# A minibinder for a DUF7336 domain-containing protein from Bacteroidota

Target sequence: MKTVFILHHSYELEEYEETKLIGAYSTREQTELAINRLKDKNGFKYRPDAFEISEYELDQDNWTEGFATMTTIQVKSKNDTWITVQAECLPNNQYQICELYENDLLGEFKHLDIVECEEKENDLFAVKLISKSDTQSRNDER

Starting binder: FKFTFQVPRSFRVLLYYEKFDDKIRLENYLFEKDGDKPLYLIIANVTKEDGKYKIDTFIRRLR

Here is the predicted structure of the unmutated complex.
Amino acid sequence: MKTVFILHHSYELEEYEETKLIGAYSTREQTELAINRLKDKNGFKYRPDAFEISEYELDQDNWTEGFATMTTIQVKSKNDTWITVQAECLPNNQYQICELYENDLLGEFKHLDIVECEEKENDLFAVKLISKSDTQSRNDER
Amino acid sequence: FKFTFQVPRSFRVLLYYEKFDDKIRLENYLFEKDGDKPLYLIIANVTKEDGKYKIDTFIRRLR
């Protein structure tokens, strides 16, 4: 199996992370030699522990399951107020509510439920239950 | 308002929602499929000014 080693240097700058792709190397040894060449240069020397070596298999796809699009939708709380949650966009105007730390804040529609939304003024409002979470609906496993 | 982003389907997303006064904070913790610690945090700080929403966002890698 052919592999490649990718070298990054990443550090937090104030409110966000700065990441630099340094290079791709045929062996871990070559990658470590590159770190030694660079660790004393400006931009690197004050964060010499921020180098990261990643190993990847050549000619192997990543993210073979693809990507999901997440957007915000408005869902009724227990107190009949609208709260904003994250949801995965699905075909046919359906949305699956993402997991929440505080699922008990939600009213009728709970995390992992699939709902249909109505758009009003560029906001999406959950109006209809399509499917309840499957983690609770079956005899579960136990 | 709308706050939209893409994630690999192998990741799980856990939302922490917080509202105080007229401000909303969304913290989306992204986990690898088999991970028990988040790798990324996507934050949206939402304020309403003059009937309009202003969204300040940032992404932080957590390891």

Nothing here has been measured: every structure and every effect on binding is a computed prediction.

## The loop after the first strand, and the strands beyond

With p.Arg9Lys and p.Tyr16Arg, predicted binding comes out stronger than for the starting binder. In the loop, Lys9 keeps arginine's salt bridge to target Glu88 and its backbone hydrogen bond to Gly66, while touching less of the neighbouring surface. On the second strand, Arg16 lies against target Tyr101 as the tyrosine did. Binder Val13 also gains a backbone bond to target Glu99, so the strand may sit better, though neither swap can be credited alone. This variant becomes the parent, the best design so far, on which the next is built.

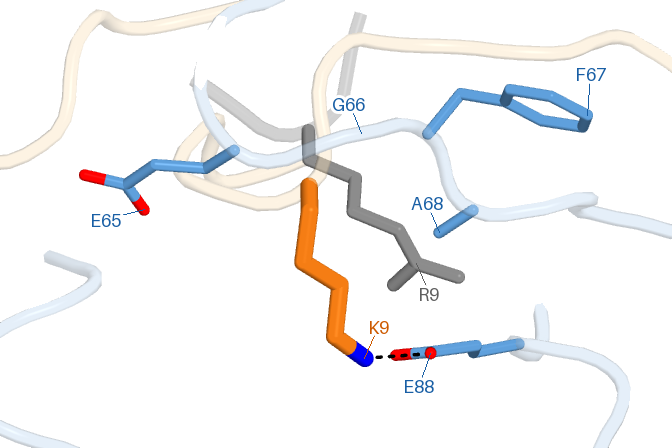
Binder p.Arg9Lys beside target Glu65, Gly66, Phe67, Ala68 and Glu88, with the old side chain gray, the new one orange and target residues blue. These views use one predicted model apiece and draw its polar contacts as dashes; the discussion ignores those that don't recur across predictions.

If p.Val46Ile and p.Thr57Ser are introduced, the model expects binding to improve. These positions, on the fourth and fifth strands, make no steady contact with the target before or after. Binder Lys9 settles closer to target Gly66, but the contacts don't really explain the gain. Both swaps are carried forward.

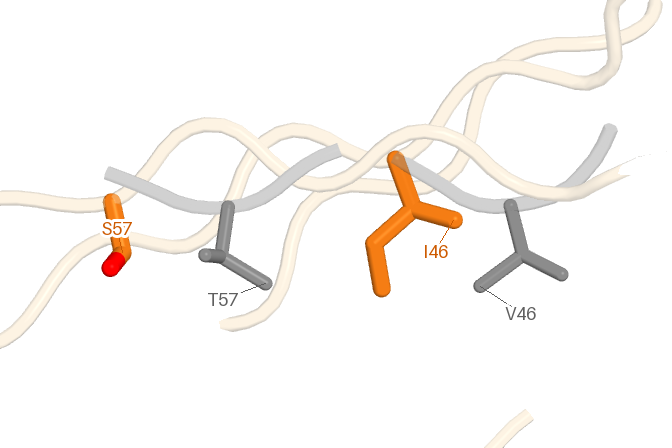
Binder p.Thr57Ser and p.Val46Ile, with no target residue near enough to be drawn.

If I had to sum up the prediction for p.Thr4Tyr with p.Asp56Trp in a word, it'd be neutral. On the first strand, Tyr4 still touches target Thr71 but loses threonine's hydrogen bond to it. On the fifth, Trp56 reaches target Glu12, Glu15 and Tyr16, where aspartate had no steady contact. The changes may cancel, or neither may matter much. The parent stays.

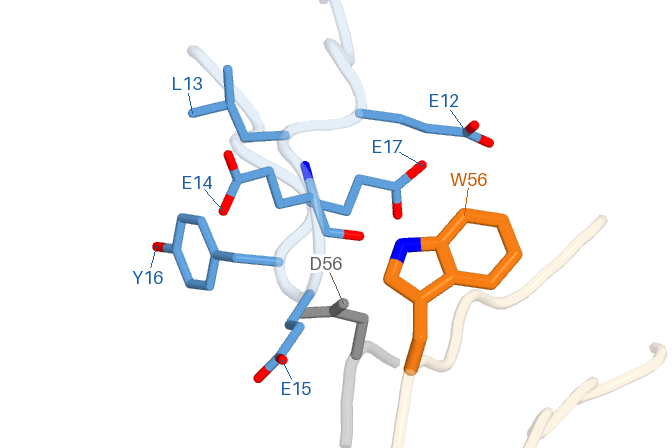
Binder p.Asp56Trp beside target residues Glu12 through Glu17.

Per the model, p.Tyr17Glu probably enhances recognition of the target. The tyrosine on the binder's second strand merely rested against target Thr84, whereas glutamate hydrogen-bonds to it. A carboxylate is a good partner for a threonine hydroxyl, and since this swap comes alone, that bond is the likeliest explanation. Glu17 joins the parent.

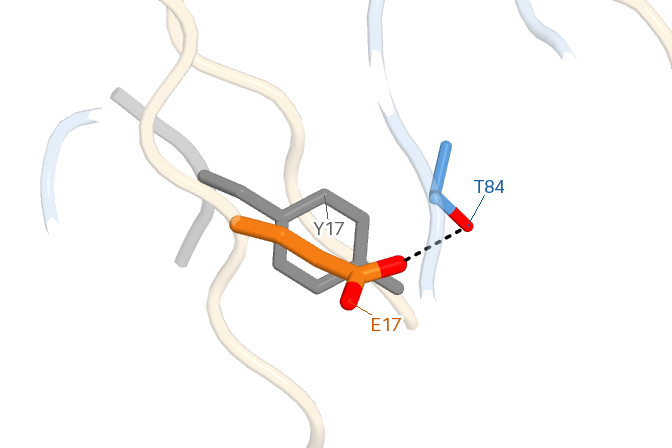
Binder p.Tyr17Glu beside target Thr84.

## The paired strands and their flanking loops

Setting p.Ser10Gln with p.Leu14Lys against the parent, the predicted advantage goes to the parent. Loop residue Gln10 only grazes the target, much as serine did. On the second strand, Lys14 gains a salt bridge to target Glu99 but loses leucine's contact with Leu100, and binder Val13 loses its backbone bond to Glu99. I suspect an exposed charge pair is poor compensation for a looser strand, though the two swaps aren't separated.

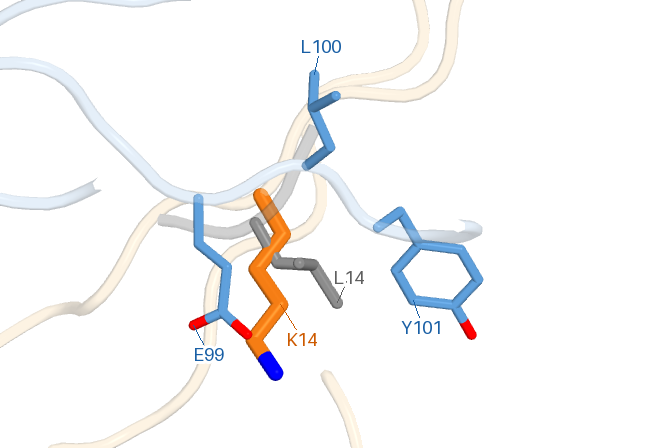
Binder p.Leu14Lys beside target Glu99, Leu100 and Tyr101.

Carrying p.Phe3Thr and p.Val13Met, the binder is predicted to be severely impaired relative to the parent. Near the N-terminus, Thr3 keeps the backbone bonds to target Thr72 but loses the one to Gln86. Met13 still touches target Met70 and Gln86, but gives up Cys98 and the backbone bond to Glu99. Compact, branched valine may fit this strand position better, although either swap could be responsible. Neither is kept.

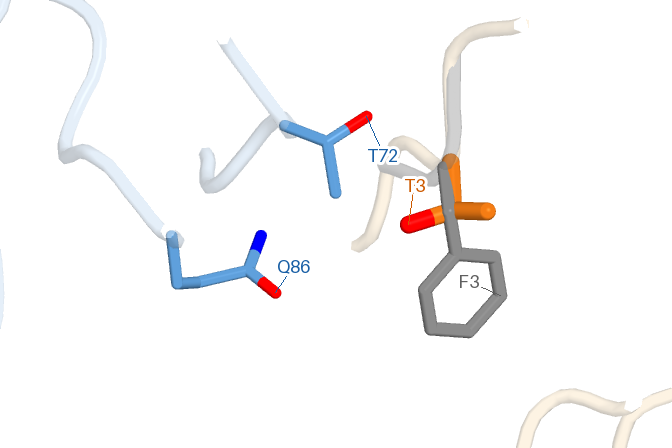
Binder p.Phe3Thr beside target Thr72 and Gln86.

With p.Lys9Ile and p.Glu17Asp, computed binding comes out far weaker than for the parent. Ile9 keeps the backbone bond to target Gly66 and touches more of that stretch, but cannot form the salt bridge to Glu88. Asp17, a methylene shorter than glutamate, no longer holds target Thr84. Each swap removes a polar interaction, and this variant can't tell us which matters more. The parent stands.

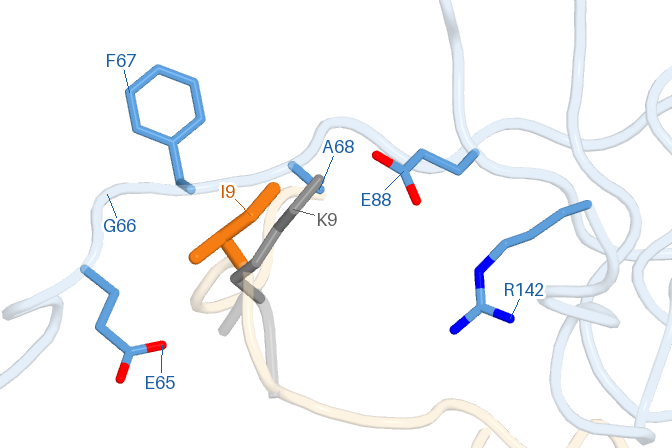
Binder p.Lys9Ile beside target Glu65 through Ala68, Glu88 and Arg142.

If p.Lys2Arg and p.Lys9Ala are introduced, binding should stay about the same, the model says. In the N-terminal loop, Arg2 preserves the salt bridge to target Glu119 and hydrogen-bonds to the backbone of Asn122. Ala9 loses target Glu88 and Glu65 but keeps its backbone bond to Gly66. Either the bridge at position 9 is worth little, or Arg2 makes up for it. The parent keeps both lysines.

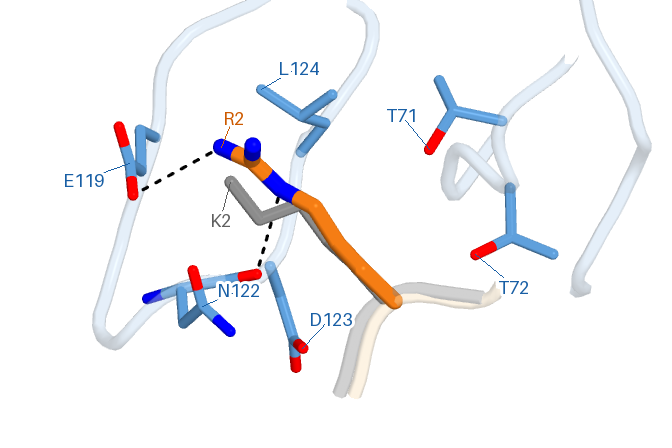
Binder p.Lys2Arg beside target Thr71, Thr72, Glu119 and Asn122 through Leu124.

## The middle of the second strand

In a word, the prediction for p.Leu15Ile is worse. The parent's Leu15 nestles against target Thr84, Val85 and Leu100 while its backbone pairs with Glu99 and Tyr101. Isoleucine keeps that pairing but trades Thr84 for Gln86, and neighbouring binder Leu14 loses target Leu100. The two side chains are isomers, so the site seems to read shape as well as hydrophobicity. Leucine stays.

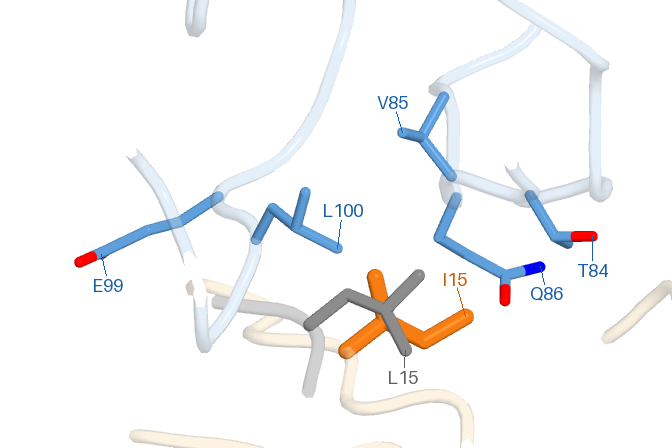
Binder p.Leu15Ile beside target Thr84, Val85, Gln86, Glu99 and Leu100.

Per the model, p.Leu14Met with p.Asn28Phe probably impairs recognition. Met14 loses target Leu100, just as lysine did here. On the third strand, Phe28 touches target Thr72 and Gln86 but cannot replace asparagine's hydrogen bond to Gln86, and the backbone bond from binder Phe3 to that glutamine goes too. Leaving an amide without its partners is a plausible cost, as is the poorer packing at 14. The parent is unchanged.

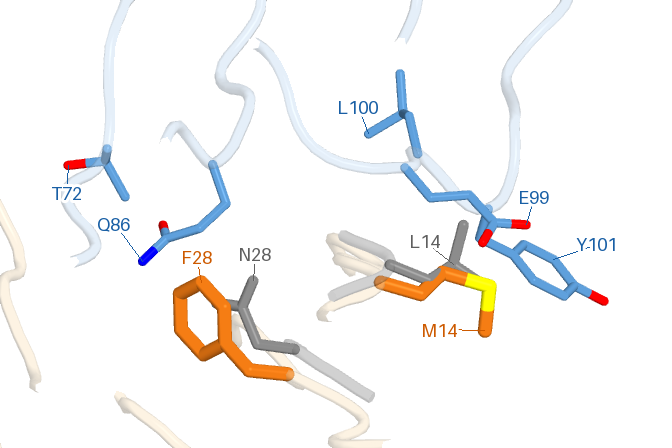
Binder p.Leu14Met and p.Asn28Phe beside target Thr72, Gln86, Glu99, Leu100 and Tyr101.

Between p.Leu14Asn with p.Leu15Phe and the parent, the computed advantage lies heavily with the parent. Small, polar Asn14 touches only target Tyr101. Phe15 retains leucine's contacts and adds target Gln86, yet binder Val13 loses both Gln86 and its backbone bond to Glu99. The ring may be wedging the strand away, or asparagine may hold it too loosely. Both leucines remain.

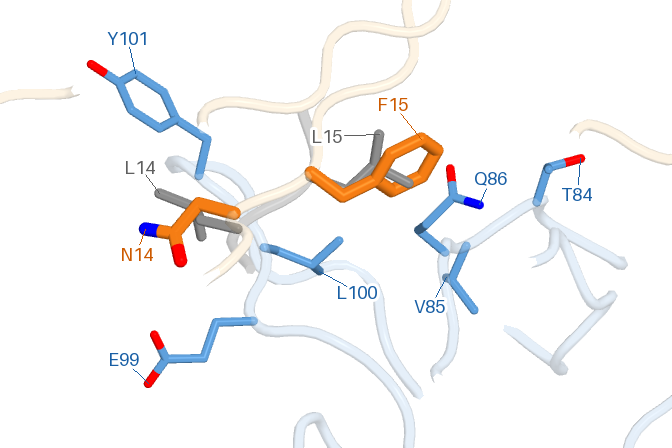
Binder p.Leu15Phe and p.Leu14Asn beside target Thr84 through Gln86 and Glu99 through Tyr101.

## The N-terminus, the fifth strand and the core between

Carrying p.Phe1Tyr and p.Asp56Glu, the binder is essentially unchanged in predicted binding. Residue 1 bonds to target Asp123 through its backbone, which a hydroxyl on the ring leaves alone. In the current parent, Asp56 sits close to the like charge of target Glu15; Glu56 only brushes it, with no evident benefit. Neither swap is adopted.

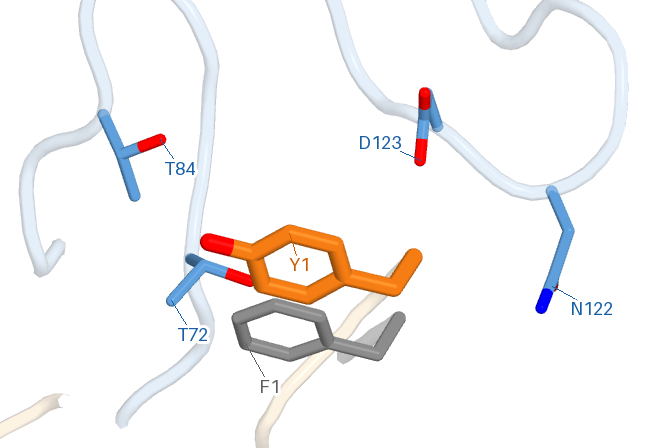
Binder p.Phe1Tyr beside target Thr72, Thr84, Asn122 and Asp123.

With p.Phe3Leu and p.Phe58Ile, modelled binding comes out about equal to the parent's. Leu3 keeps the backbone bonds to target Thr72 and Gln86, including the one threonine lost, so an aromatic ring seems unnecessary here. On the fifth strand, Ile58 gives up phenylalanine's contact with target Glu12, apparently at little cost. The parent carries on as it was.

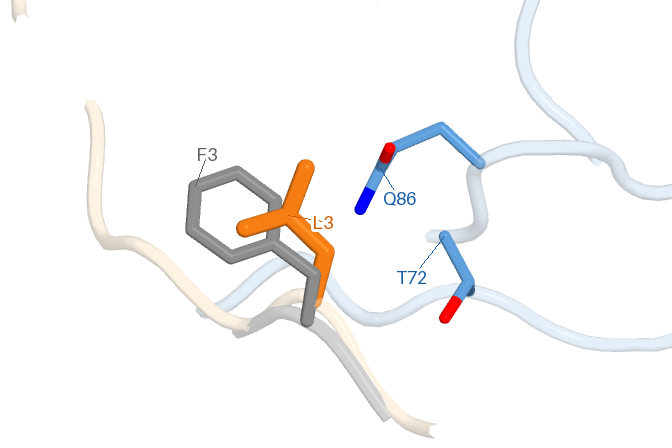
Binder p.Phe3Leu beside target Thr72 and Gln86.

If p.Val7Tyr and p.Asp56Lys are introduced, binding is expected to weaken. On the first strand, Tyr7 keeps the backbone pairing with target Ala68 but loses valine's contact with Met70. Lys56 looks well suited to its acidic surroundings, forming a salt bridge to target Glu12 and a hydrogen bond to the backbone of Glu14. Since position 56 has tolerated other residues, I lean toward the bulky tyrosine as the cause, without proof. Both are dropped.

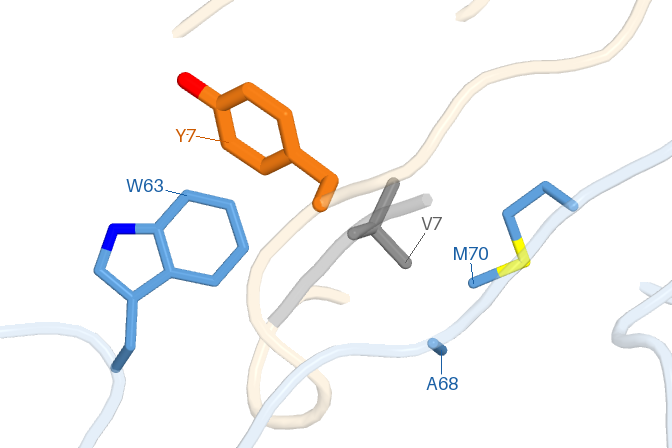
Binder p.Val7Tyr beside target Trp63, Ala68 and Met70.

My short summary of the prediction for p.Leu15His would be much worse. Histidine keeps the backbone pairing with target Glu99 and Tyr101, but shifts from Thr84 toward Gln86 and Cys98. As in the Phe15 variant, binder Val13 loses target Gln86 and its backbone bond to Glu99. This swap comes alone, so a flat, polar ring seems a poor fit among target Val85 and Leu100. Leu15 is retained.

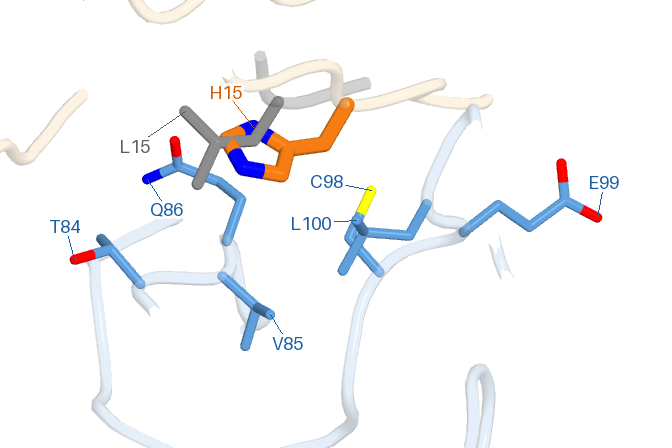
Binder p.Leu15His beside target Thr84 through Gln86 and Cys98 through Leu100.

Per the model, p.Lys2Leu with p.Gln6Phe probably impairs recognition of the target. Leu2 lies against target Asp123 and Leu124 but has no charge to offer Glu119. On the first strand, Phe6 still touches target Thr69 but loses glutamine's hydrogen bond to it, along with the contact to Phe67. Both swaps replace a polar interaction with a greasy one, and either could account for the decline. The parent holds.

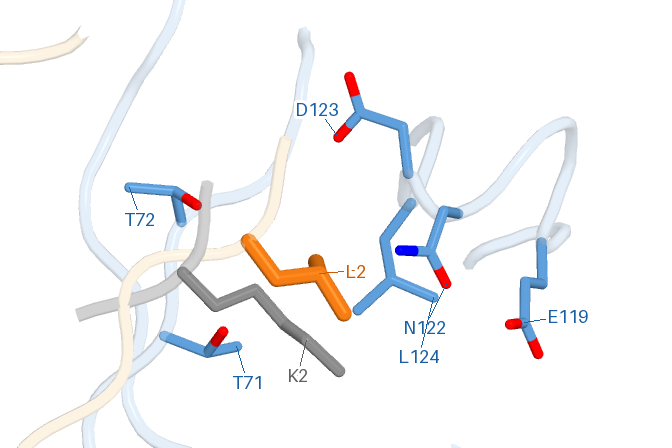
Binder p.Lys2Leu beside target Thr71, Thr72, Glu119 and Asn122 through Leu124.

For p.Val7Ile with p.Lys54Asn versus the parent, the prediction favors the parent by a wide margin. Ile7 keeps valine's contacts with target Ala68 and Met70, but binder Val13 loses Met70, and the N-terminal contacts rearrange, with binder Phe3 losing its bond to target Gln86. On the fifth strand, Asn54 forfeits lysine's salt bridge to target Glu15. Crowding around Met70, the lost charge, or both could be to blame. Neither swap goes forward.

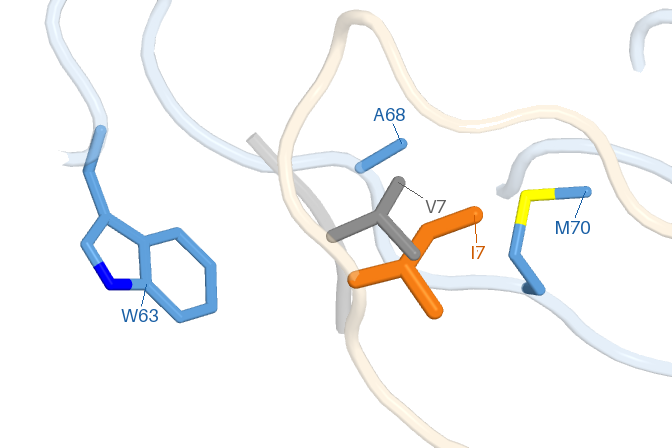
Binder p.Val7Ile beside target Trp63, Ala68 and Met70.

## The turn into the second strand

Carrying p.Lys9Ala alone, the binder is about level with the parent in predicted binding. Alanine again loses target Glu65 and the Glu88 salt bridge while keeping the backbone bond to Gly66. So the bridge looks dispensable, and Arg2 had little to make up for earlier. The large drop with Ile9 and Asp17 then more likely reflects the lost bond to target Thr84, or isoleucine's branched bulk in the loop. The parent keeps Lys9.

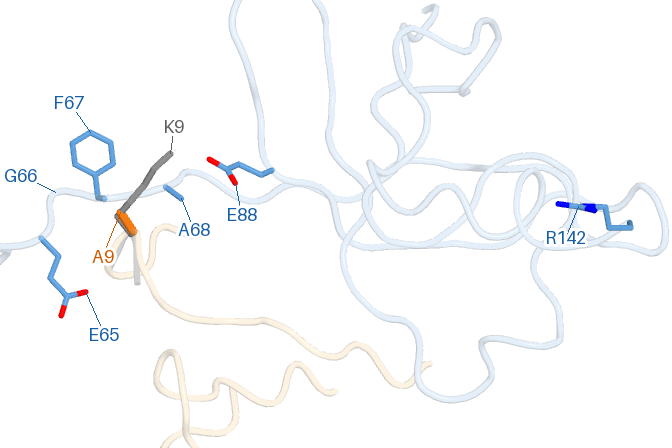
Binder p.Lys9Ala beside target Glu65 through Ala68, Glu88 and Arg142.

With p.Arg12Asp, predicted binding comes out far weaker than for the parent. Arg12, on the second strand, has no steady target contact, whereas aspartate forms a salt bridge to Arg142 at the target's C-terminus; binder Val13 loses target Gln86. These contacts don't explain so large a drop. Charge reversal may be unwelcome against a largely acidic target surface, or aspartate, a poor strand former, may unsettle the binder. Arg12 stays.

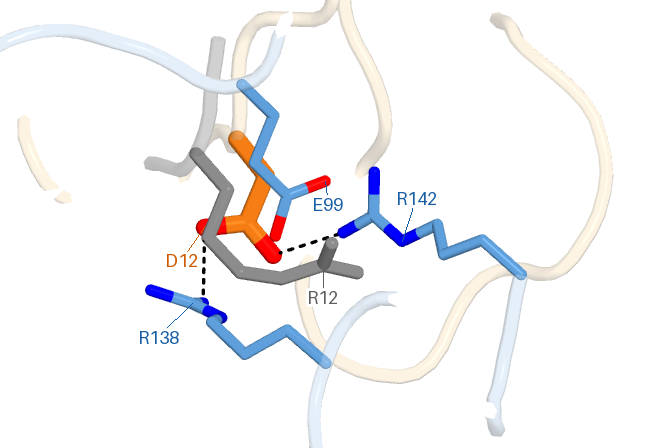
Binder p.Arg12Asp beside target Glu99, Arg138 and Arg142.

## What this target asks of a binder

The best design overall carries p.Arg9Lys, p.Tyr16Arg, p.Tyr17Glu, p.Val46Ile and p.Thr57Ser. It is predicted to bind far better than the starting binder, with a confidently modelled interface.

Final binder: FKFTFQVPKSFRVLLREEKFDDKIRLENYLFEKDGDKPLYLIIANITKEDGKYKIDSFIRRLR

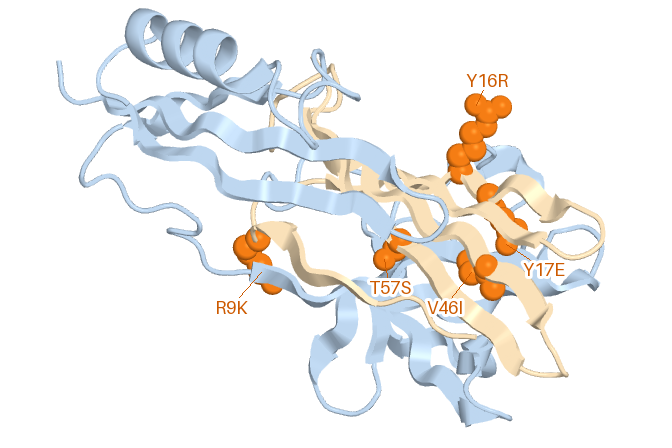
The whole final complex, with the target pale blue, the binder pale orange and the side chains that differ from the start as orange spheres.

The predictions favor a binder that pairs backbone to backbone along two stretches: binder residues 3 to 9 with target Thr72 back to Gly66, and binder residues 13 and 15 with target Glu99 and Tyr101. Closely fitted aliphatic side chains support that pairing. Leucine at 15 has the firmest evidence; Val7, Val13 and Leu14 also look preferred, though each was changed only alongside another position.

Around this core, the predictions favor polar partners for the target's polar groups, most clearly binder Glu17 for target Thr84. With less certainty, they favor keeping binder Gln6 for target Thr69, Asn28 for Gln86, lysine or arginine at 2 for Glu119, and Lys54 for Glu15. Binder positions 1, 4, 56 and 58 appear more forgiving, 3 accepts leucine, and 9 accepts alanine.

The changes to avoid, on these predictions, are rings or beta-branching at binder position 15, aspartate at 12, and probably extra bulk at 7 or 13 and a shorter acid at 17. A new salt bridge is not enough to justify a swap: the variants that formed one at 12, 14 or 56 all lose predicted binding, and each also gives up a contact in the core.